Researcher: What surface does this nanobody cover on SpaK, the surface presentation of antigens protein from Pandoraea?

The target sequence, possibly one domain of the protein: MNYDVATLVRNTLSMLGCDQQRVSDFDNHSTITLSFFRTPDINILEIDGNIWFHSIFDFRDFDEIKSRSNEIIKIMMTPYEWSLSRSIGLTAGNEQIEQLAVINPEYLNGRTNLCEALQDFYQHLKEIIQPS

The starting nanobody: QVQLVQSGGGLVQAGGSLRLSCAASVRGAYLLEVGWYRQAPGKQRELVADISSRGHTRYADSGKGRFTISRDNAKNTVYLQMNRLKPEDTAVYYCHADRIMIGSSQAWGQGTQVTVSS

Co-folded model of the target and the binder:
Amino acid sequence: MNYDVATLVRNTLSMLGCDQQRVSDFDNHSTITLSFFRTPDINILEIDGNIWFHSIFDFRDFDEIKSRSNEIIKIMMTPYEWSLSRSIGLTAGNEQIEQLAVINPEYLNGRTNLCEALQDFYQHLKEIIQPS
Amino acid sequence: QVQLVQSGGGLVQAGGSLRLSCAASVRGAYLLEVGWYRQAPGKQRELVADISSRGHTRYADSGKGRFTISRDNAKNTVYLQMNRLKPEDTAVYYCHADRIMIGSSQAWGQGTQVTVSS
């Protein structure tokens, strides 16, 4: 992949109407954090030329997660064309869960819309953390 | 900065209806989850209804069956249709949205008074 990740992120943020000064302050080594109401932060980062989406949340209600296993499995099996692995992953850590995805470089060609990927990642996160 | 502009409140008799509107003030704003909250005097702000970017809705018990949330993504506007209003529905109603933005990715509307007379 030969895309300049910082330029792609800046272009996406400009499409969203972000202030030009804030966009120009981003550099290639910075993590961009999106913070929400009642939803974990989404971090956007560049690792080895790839764009990652990453969220961390506490493993506070294991019994609720366990009781929802069938629902969570269905959510985890949802395919996303923009994802390198075709899926959004969950990984358990020490007392926390991580949601992550790597953007498929081929999705970034042509008329790529990073906003669609962020929307899917946000919705996926909400469905994981939110009781039915 | 993006702000949510509310309209549609006011005074109505019990049993009546009101439709609240919440519109993003900046073209191009990308709204994720949008919700309506209310706060009666001396009480905490509570969820009334929310709607996902894909149109999935959730309702608090207090308004279930009487209230309908909807969104028009082309207009960046979210609506709350409130039917069969009761005096207990009297409150200031606020819309809230998560959105894609660096740093704080949420916004609140200015508040709309709804008063239901008996």
């Amino acid at each position: 992949m030969n895309y300049d990740v910082a330029t792609l992120v800046r272009n996406t943020l400009s499409m969203l109407g972000c202030d030009q000064q804030r966009v120009s302050d981003f550099d290639n080594h910075s993590t961009i954090t999106l913070s929400f109401f009642r939803t974990p932060d989404i971090n956007i980062l560049e690792i080895d030329g790839n764009i990652w989406f990453h969220s961390i949340f506490d493993f506070r209600d294991f019994d609720e997660i366990k009781s929802r296993s069938n629902e969570i499995i269905k959510i985890m099996m949802t395919p996303y064309e923009w994802s390198l692995s075709r899926s959004i992953g969950l990984t358990a850590g020490n007392e926390q869960i991580e949601q992550l995805a790597v953007i498929n470089p081929e999705y970034l060609n042509g008329r790529t819309n990073l906003c669609e990927a962020l929307q899917d990642f946000y919705q996926h996160l909400k469905e994981i953390i939110q009781p039915s | 900065q993006v702000q949510l502009v509310q309209s549609g409140g006011g005074l109505v008799q019990a049993g009546g209806s009101l439709r609240l509107s919440c519109a993003a003030s900046v073209r191009g704003a990308y709204l994720l989850e949008v919700g309506w909250y209310r706060q009666a005097p001396g009480k905490q702000r509570e969820l009334v209804a929310d709607i996902s970017s894909r149109g999935h809705t959730r309702y608090a018990d207090s308004g279930k069956g009487r209230f309908t949330i909807s969104r028009d993504n082309a207009k960046n506007t979210v609506y709350l249709q409130m039917n069969r209003l009761k005096p207990e529905d009297t409150a200031v109603y606020y819309c809230h949205a998560d959105r894609i933005m660096i740093g704080s990715s949420q916004a609140w509307g200015q508040g709309t008074q709804v008063t239901v007379s008996s």

Modeller: It covers a helix bearing target Gln119, Tyr122 and Lys126, a loop bearing Phe36 and Phe37, and a hydrophobic patch around Leu13 and Leu16. Numbering runs sequentially along each chain, without an antibody scheme. All structures and binding effects here are computed and would need experiments to confirm them.

Researcher: Each round mutates the template, the best binder so far. What does Ser52→Asn in CDR2 do?

Modeller: It is predicted to stabilize the complex. Serine only grazes target Gln123, whereas asparagine hydrogen-bonds to it, probably thanks to its longer reach. Binder Glu33 also gains a hydrogen bond to target Tyr122. Asn52 enters the template.

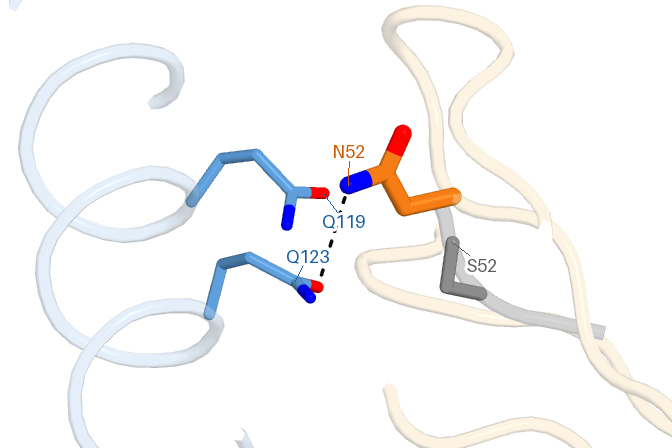
Ser52→Asn near target Gln119 and Gln123, with the old side chain gray, the new one orange and target residues blue. These views use one predicted model apiece and draw its polar contacts as dashes; the description keeps to bonds found in a majority of the models.

Researcher: And Glu33→Asp in CDR1?

Modeller: Predicted affinity decreases sharply. The shorter acid keeps the salt bridge to target Lys126, but loses its packing on that lysine and the hydrogen bond to Tyr122. Reach may matter in this template, which keeps Glu33.

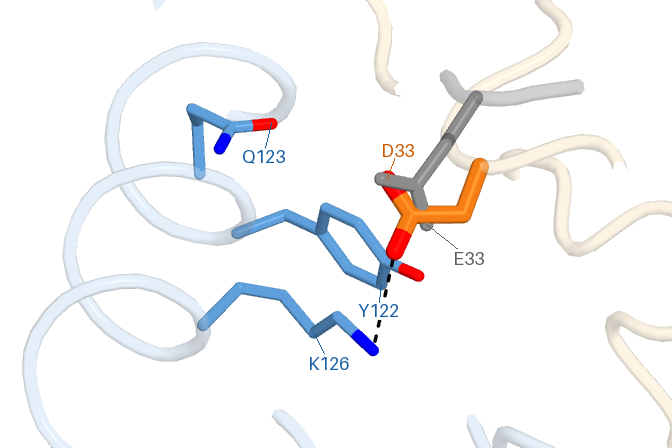
Glu33→Asp beside target Tyr122, Gln123 and Lys126.

Researcher: What about Met101→Leu in CDR3?

Modeller: The variant is far less likely to bind, by the model. Methionine rests against target Gly17 and Cys18. With branched leucine there is no reliable placement of the binder, so the cause is unclear. Met101 stays.

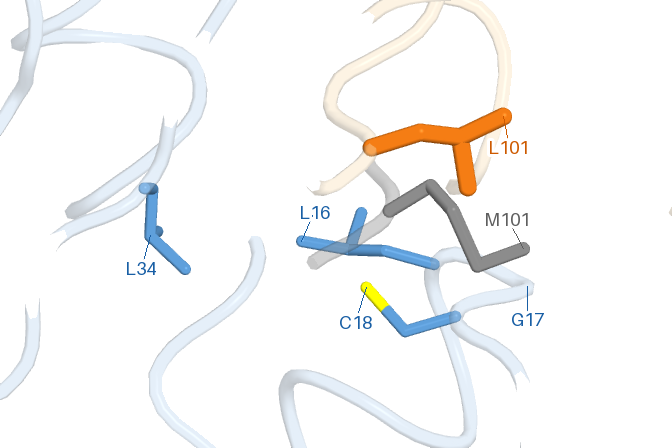
Met101→Leu with target Leu16, Gly17, Cys18 and Leu34.

Researcher: How does Ser104→Gly in the same loop fare?

Modeller: Predicted affinity is about unchanged. Serine only brushes target Ser35, and glycine makes no lasting contact. Binder Gly103 loses its backbone hydrogen bonds, while Gln106 gains packing on target Phe36, perhaps in compensation. The template keeps serine.

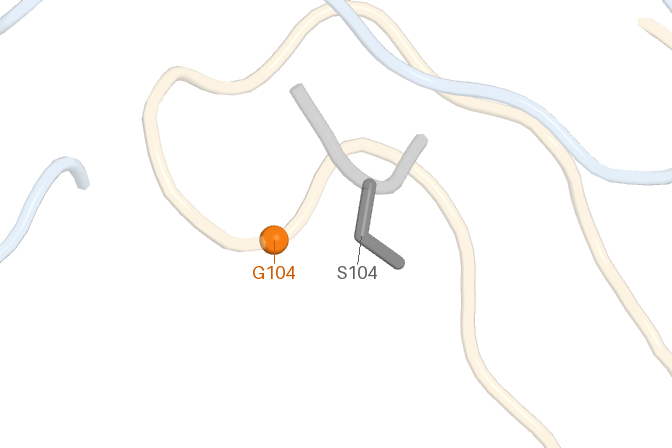
Ser104→Gly, with the old binder laid onto the new pose.

Researcher: And its neighbour, Gly103→Leu?

Modeller: That is predicted to destabilize the complex greatly. Glycine's backbone hydrogen-bonds to the backbone of target Thr33 and Ser35, and the leucine variant finds no convincing pose. A side chain may crowd this close approach or restrict the loop's shape. Gly103 remains.

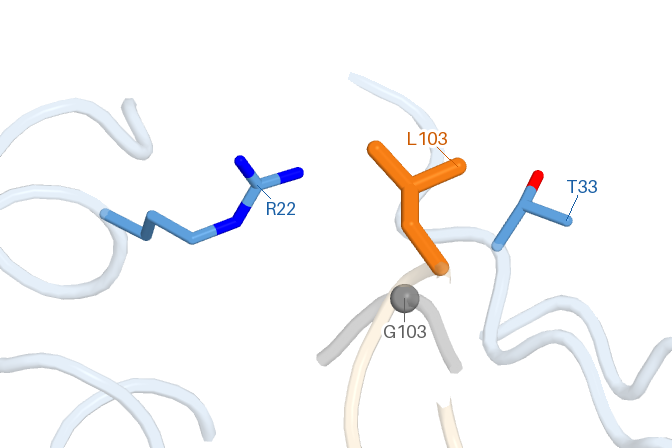
Gly103→Leu near target Arg22 and Thr33.

Researcher: What happens with His96→Val, at the base of CDR3?

Modeller: Predicted affinity decreases. Both residues touch target Phe37, but contacts shift elsewhere: binder Leu32, for example, leaves target Phe36 as Ile100 reaches it. A flat ring may suit Phe37 better than a small branched group, and histidine stays.

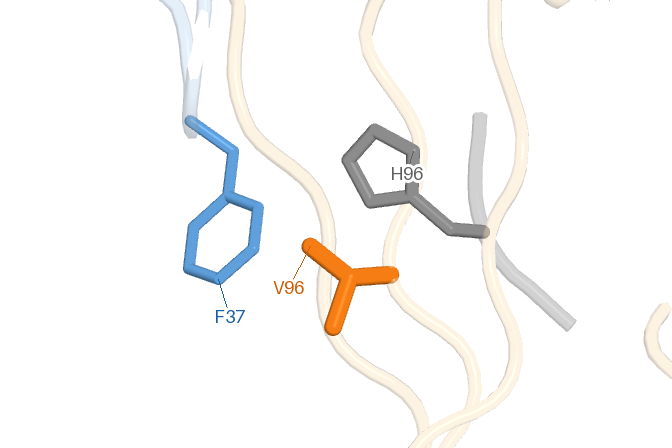
His96→Val beside target Phe37.

Researcher: What about Leu31→Phe in CDR1 together with Ile102→Leu in CDR3?

Modeller: The pair is predicted to destabilize the complex severely. Either residue at 31 just skims target Gln119. Leu102 retains packing on target Leu13, Cys18 and Ile32 and adds Val23, but loses a backbone hydrogen bond to Arg22. Neither mutation can be blamed individually, and neither is kept.

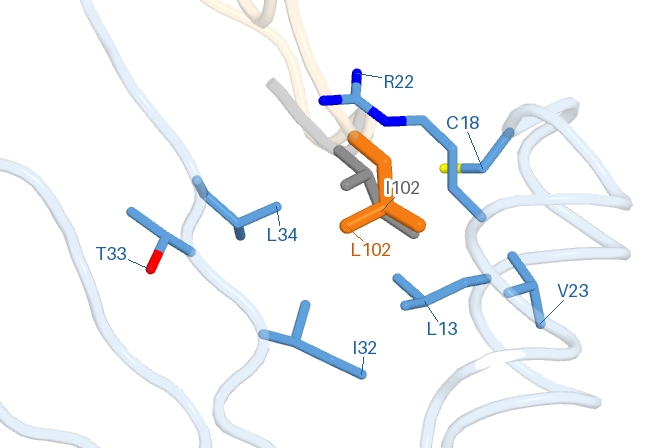
Ile102→Leu among target Leu13, Cys18, Arg22, Val23 and Ile32.

Researcher: How about Gln106→Phe in CDR3?

Modeller: By the model, binding becomes much less likely. Glutamine lies against target Phe37, and the phenylalanine variant cannot be placed with confidence. Binder Tyr37, His96 and Trp108 already surround that ring, so another aromatic may not fit. Gln106 stays.

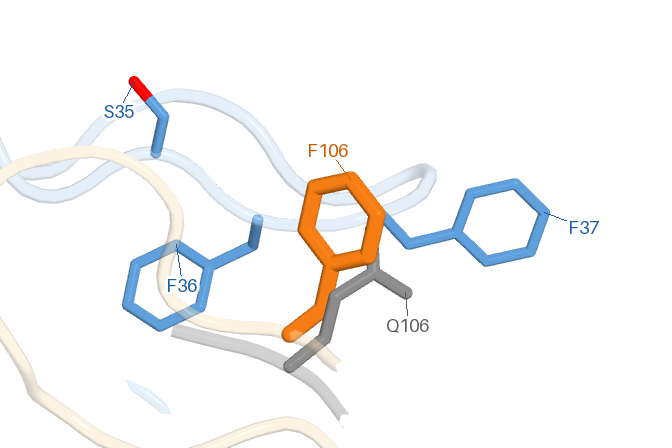
Gln106→Phe beside target Ser35, Phe36 and Phe37.

Researcher: And Arg58→Tyr in CDR2?

Modeller: Predicted affinity decreases steeply. Arginine hydrogen-bonds to target Gln130, though it sits near the like charge of Lys126. Tyrosine removes that charge but leaves the pose uncertain. Arginine's flexible, polar reach may outweigh the repulsion, and it is retained.

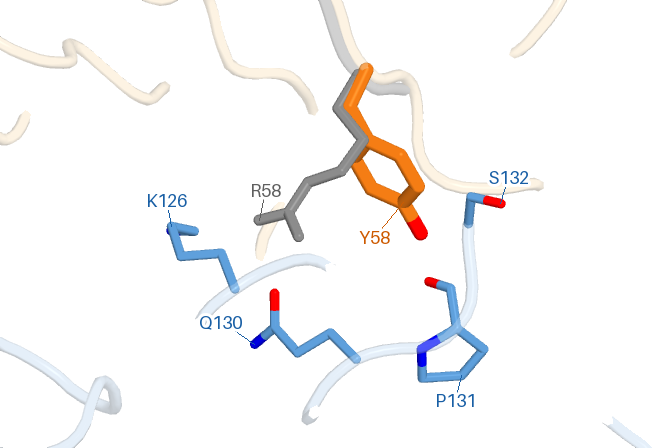
Arg58→Tyr laid onto the earlier pose, near target Lys126 and Gln130.

Researcher: What does Gly28→Trp in CDR1 do?

Modeller: It is predicted to destabilize the complex strongly. Glycine has only a glancing contact with target Leu16, and tryptophan yields no dependable pose. The loop may need glycine's backbone freedom, so the template is unchanged.

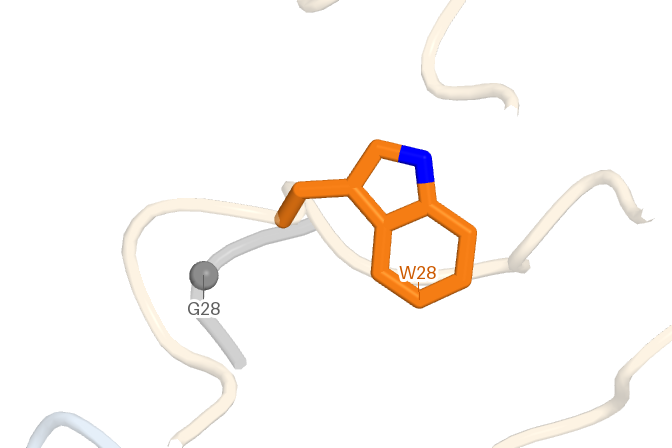
Gly28→Trp, with the variant laid onto the earlier pose.

Researcher: And Arg99→Met in CDR3?

Modeller: Predicted affinity increases. Both side chains hardly reach target Phe36, so direct contact does not explain it. Binder Ser105 gains packing on target Ser35, and Gln106 on Phe36, suggesting that the neutral residue lets the loop settle differently. Met99 joins the template.

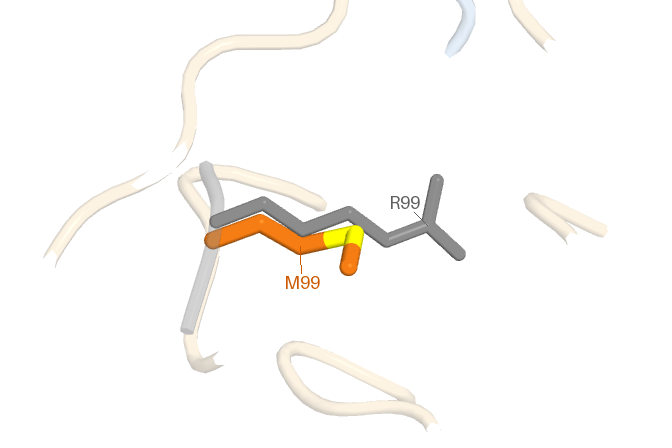
Arg99→Met, with no target residue close enough to draw.

Researcher: What about Met99→Phe with Ile100→Tyr?

Modeller: This variant is far less likely to bind, by the model. Met99 is marginal to the interface, but Ile100 nestles against target Leu16, Cys115 and Leu118. With both aromatics the pose is unresolved. Crowding is plausible, though their effects cannot be separated, and both are dropped.

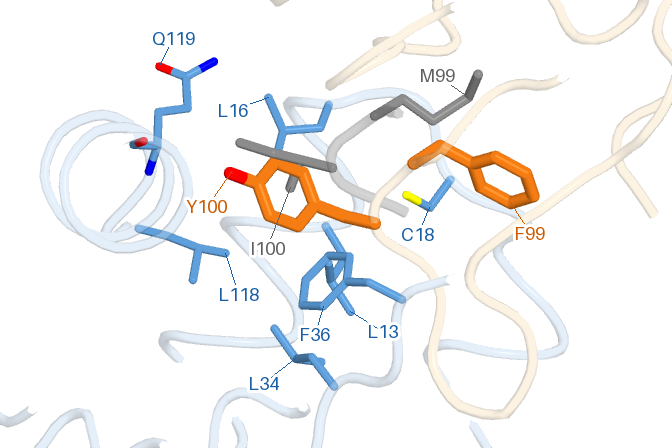
Met99→Phe and Ile100→Tyr near target Leu16, Phe36 and Leu118.

Researcher: How does His96→Arg compare with the template?

Modeller: Predicted affinity decreases. Arginine still meets target Phe37, but binder Gln106 loses its contact with Phe36. Taken with valine, this suggests that histidine's compact ring fits in a way that mere contact does not capture. His96 stays.

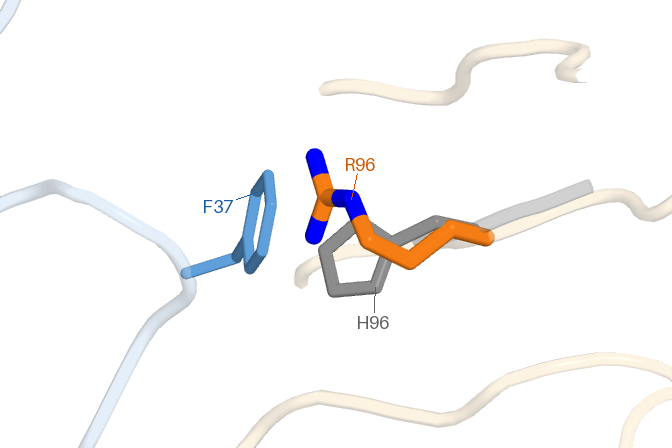
His96→Arg beside target Phe37.

Researcher: And Glu33→Asp combined with Met101→Glu?

Modeller: Together they are predicted to stabilize the complex. Asp33 keeps the salt bridge to target Lys126 and now contacts Arg38, with a hydrogen bond through its own backbone. Binder Asp98 also engages Arg38, so acids now flank that positive side chain. Glu101 leaves target Cys18 and only brushes Met15 and Leu34.

Asp33 alone fares badly on the earlier template with Arg99, so its effect seems to depend on context. Neither mutation gets sole credit, and both enter the template.

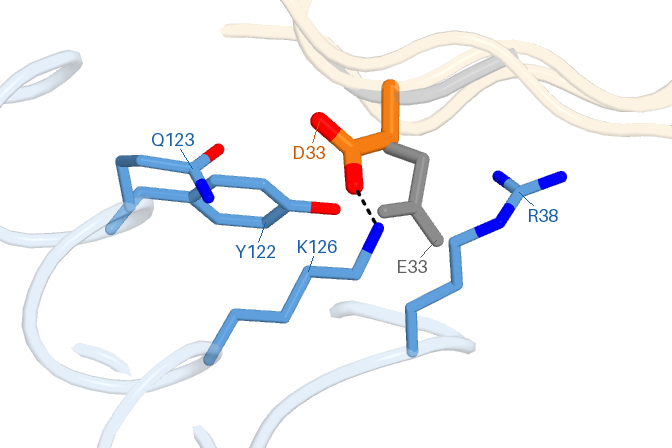
Glu33→Asp with target Arg38, Tyr122, Gln123 and Lys126.

Researcher: What does Leu31→Ile in CDR1 do?

Modeller: It makes binding less likely, by the model. Neither residue holds a contact with the target, although binder Ile102 loses its packing on target Arg10. The contacts offer no clear explanation, and Leu31 remains.

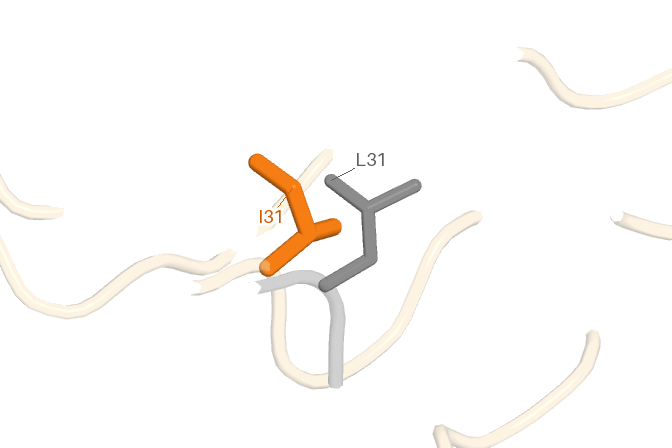
Leu31→Ile, with no target residue close enough to draw.

Researcher: And Glu101→Leu in CDR3?

Modeller: Predicted affinity decreases. Glutamate lightly touches target Met15 and Leu34, and leucine only Leu34. Since leucine also trails methionine here, an unbranched side chain may suit this spot, but the contacts say little. Glu101 stays.

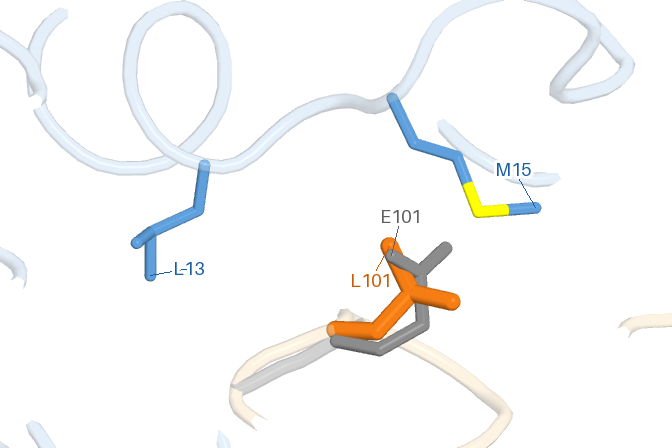
Glu101→Leu near target Leu13 and Met15.

Researcher: What about Asp98→Glu in CDR3?

Modeller: It is predicted to destabilize the complex substantially. Aspartate hydrogen-bonds to target Tyr122 and the backbone of Phe37 and Arg38. Glutamate loses Arg38, the pose shifts, and binder Asp33 and Tyr37 lose their packing on target Arg38 and Phe37, respectively. The extra methylene seems too long for this network, so Asp98 is kept.

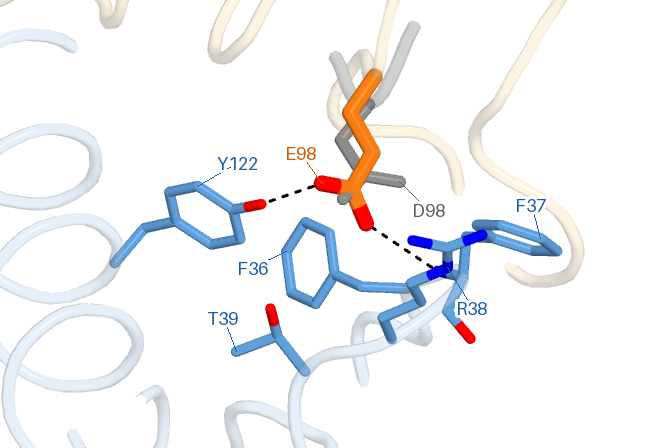
Asp98→Glu among target Phe36, Phe37, Arg38, Thr39 and Tyr122.

Researcher: And Gly35→Tyr in CDR1?

Modeller: The complex is predicted to be destabilized. Glycine scarcely meets target Arg38. Tyrosine adds a hydrogen bond to target Lys126, but binder Asp33 loses packing on both residues, so the ring probably intrudes on its neighbour. Gly35 stays.

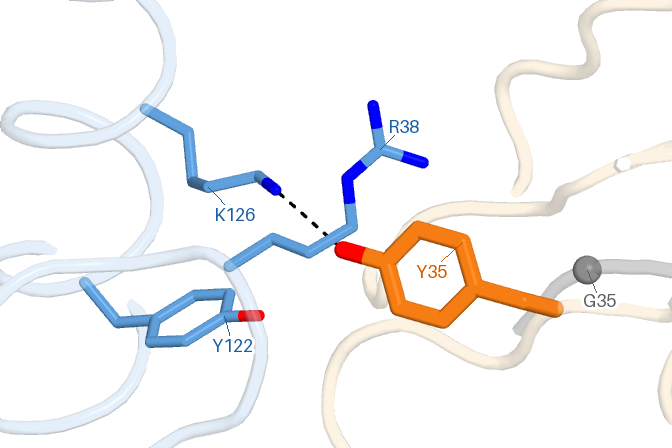
Gly35→Tyr near target Arg38, Tyr122 and Lys126.

Researcher: Which design comes out best overall?

Modeller: The one carrying Glu33→Asp, Ser52→Asn, Arg99→Met and Met101→Glu. Its modelled interface is confident, and it is predicted to bind far better than the starting nanobody.

Its sequence: QVQLVQSGGGLVQAGGSLRLSCAASVRGAYLLDVGWYRQAPGKQRELVADINSRGHTRYADSGKGRFTISRDNAKNTVYLQMNRLKPEDTAVYYCHADMIEIGSSQAWGQGTQVTVSS

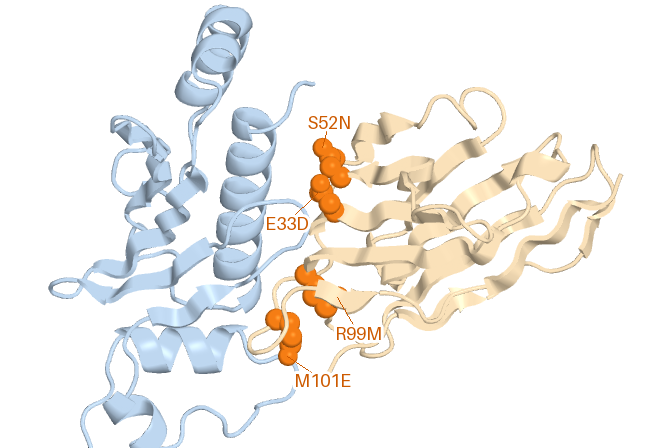
The final complex, with the target pale blue, the binder pale orange and side chains that differ from the start as orange spheres.

Researcher: So what does this target want from a binder?

Modeller: The predictions favor short acids at binder positions 98 and 33: Asp98 links the target's Phe37 loop to Tyr122, while Asp33 spans Arg38 and Lys126, though it is favored only alongside Met99 and Glu101. Target Phe37 is cradled by binder Tyr37, His96, Gln106 and Trp108. Aliphatic Ile100 and Ile102 cover the hydrophobic surface around target Leu118 and Leu13.

Along the helix, binder Tyr30 and Leu32 lie against target Gln119, polar Asn52 meets Gln123, and Arg54 forms salt bridges with Asp120 and Glu127. Binder Arg58 and Leu31 are also worth keeping.

The predictions argue against bulk at binder glycines 28, 35 and 103, phenylalanine at 106, leucine at 101 and a longer acid at 98. An added hydrogen bond seems to pay only when the neighbouring contacts survive.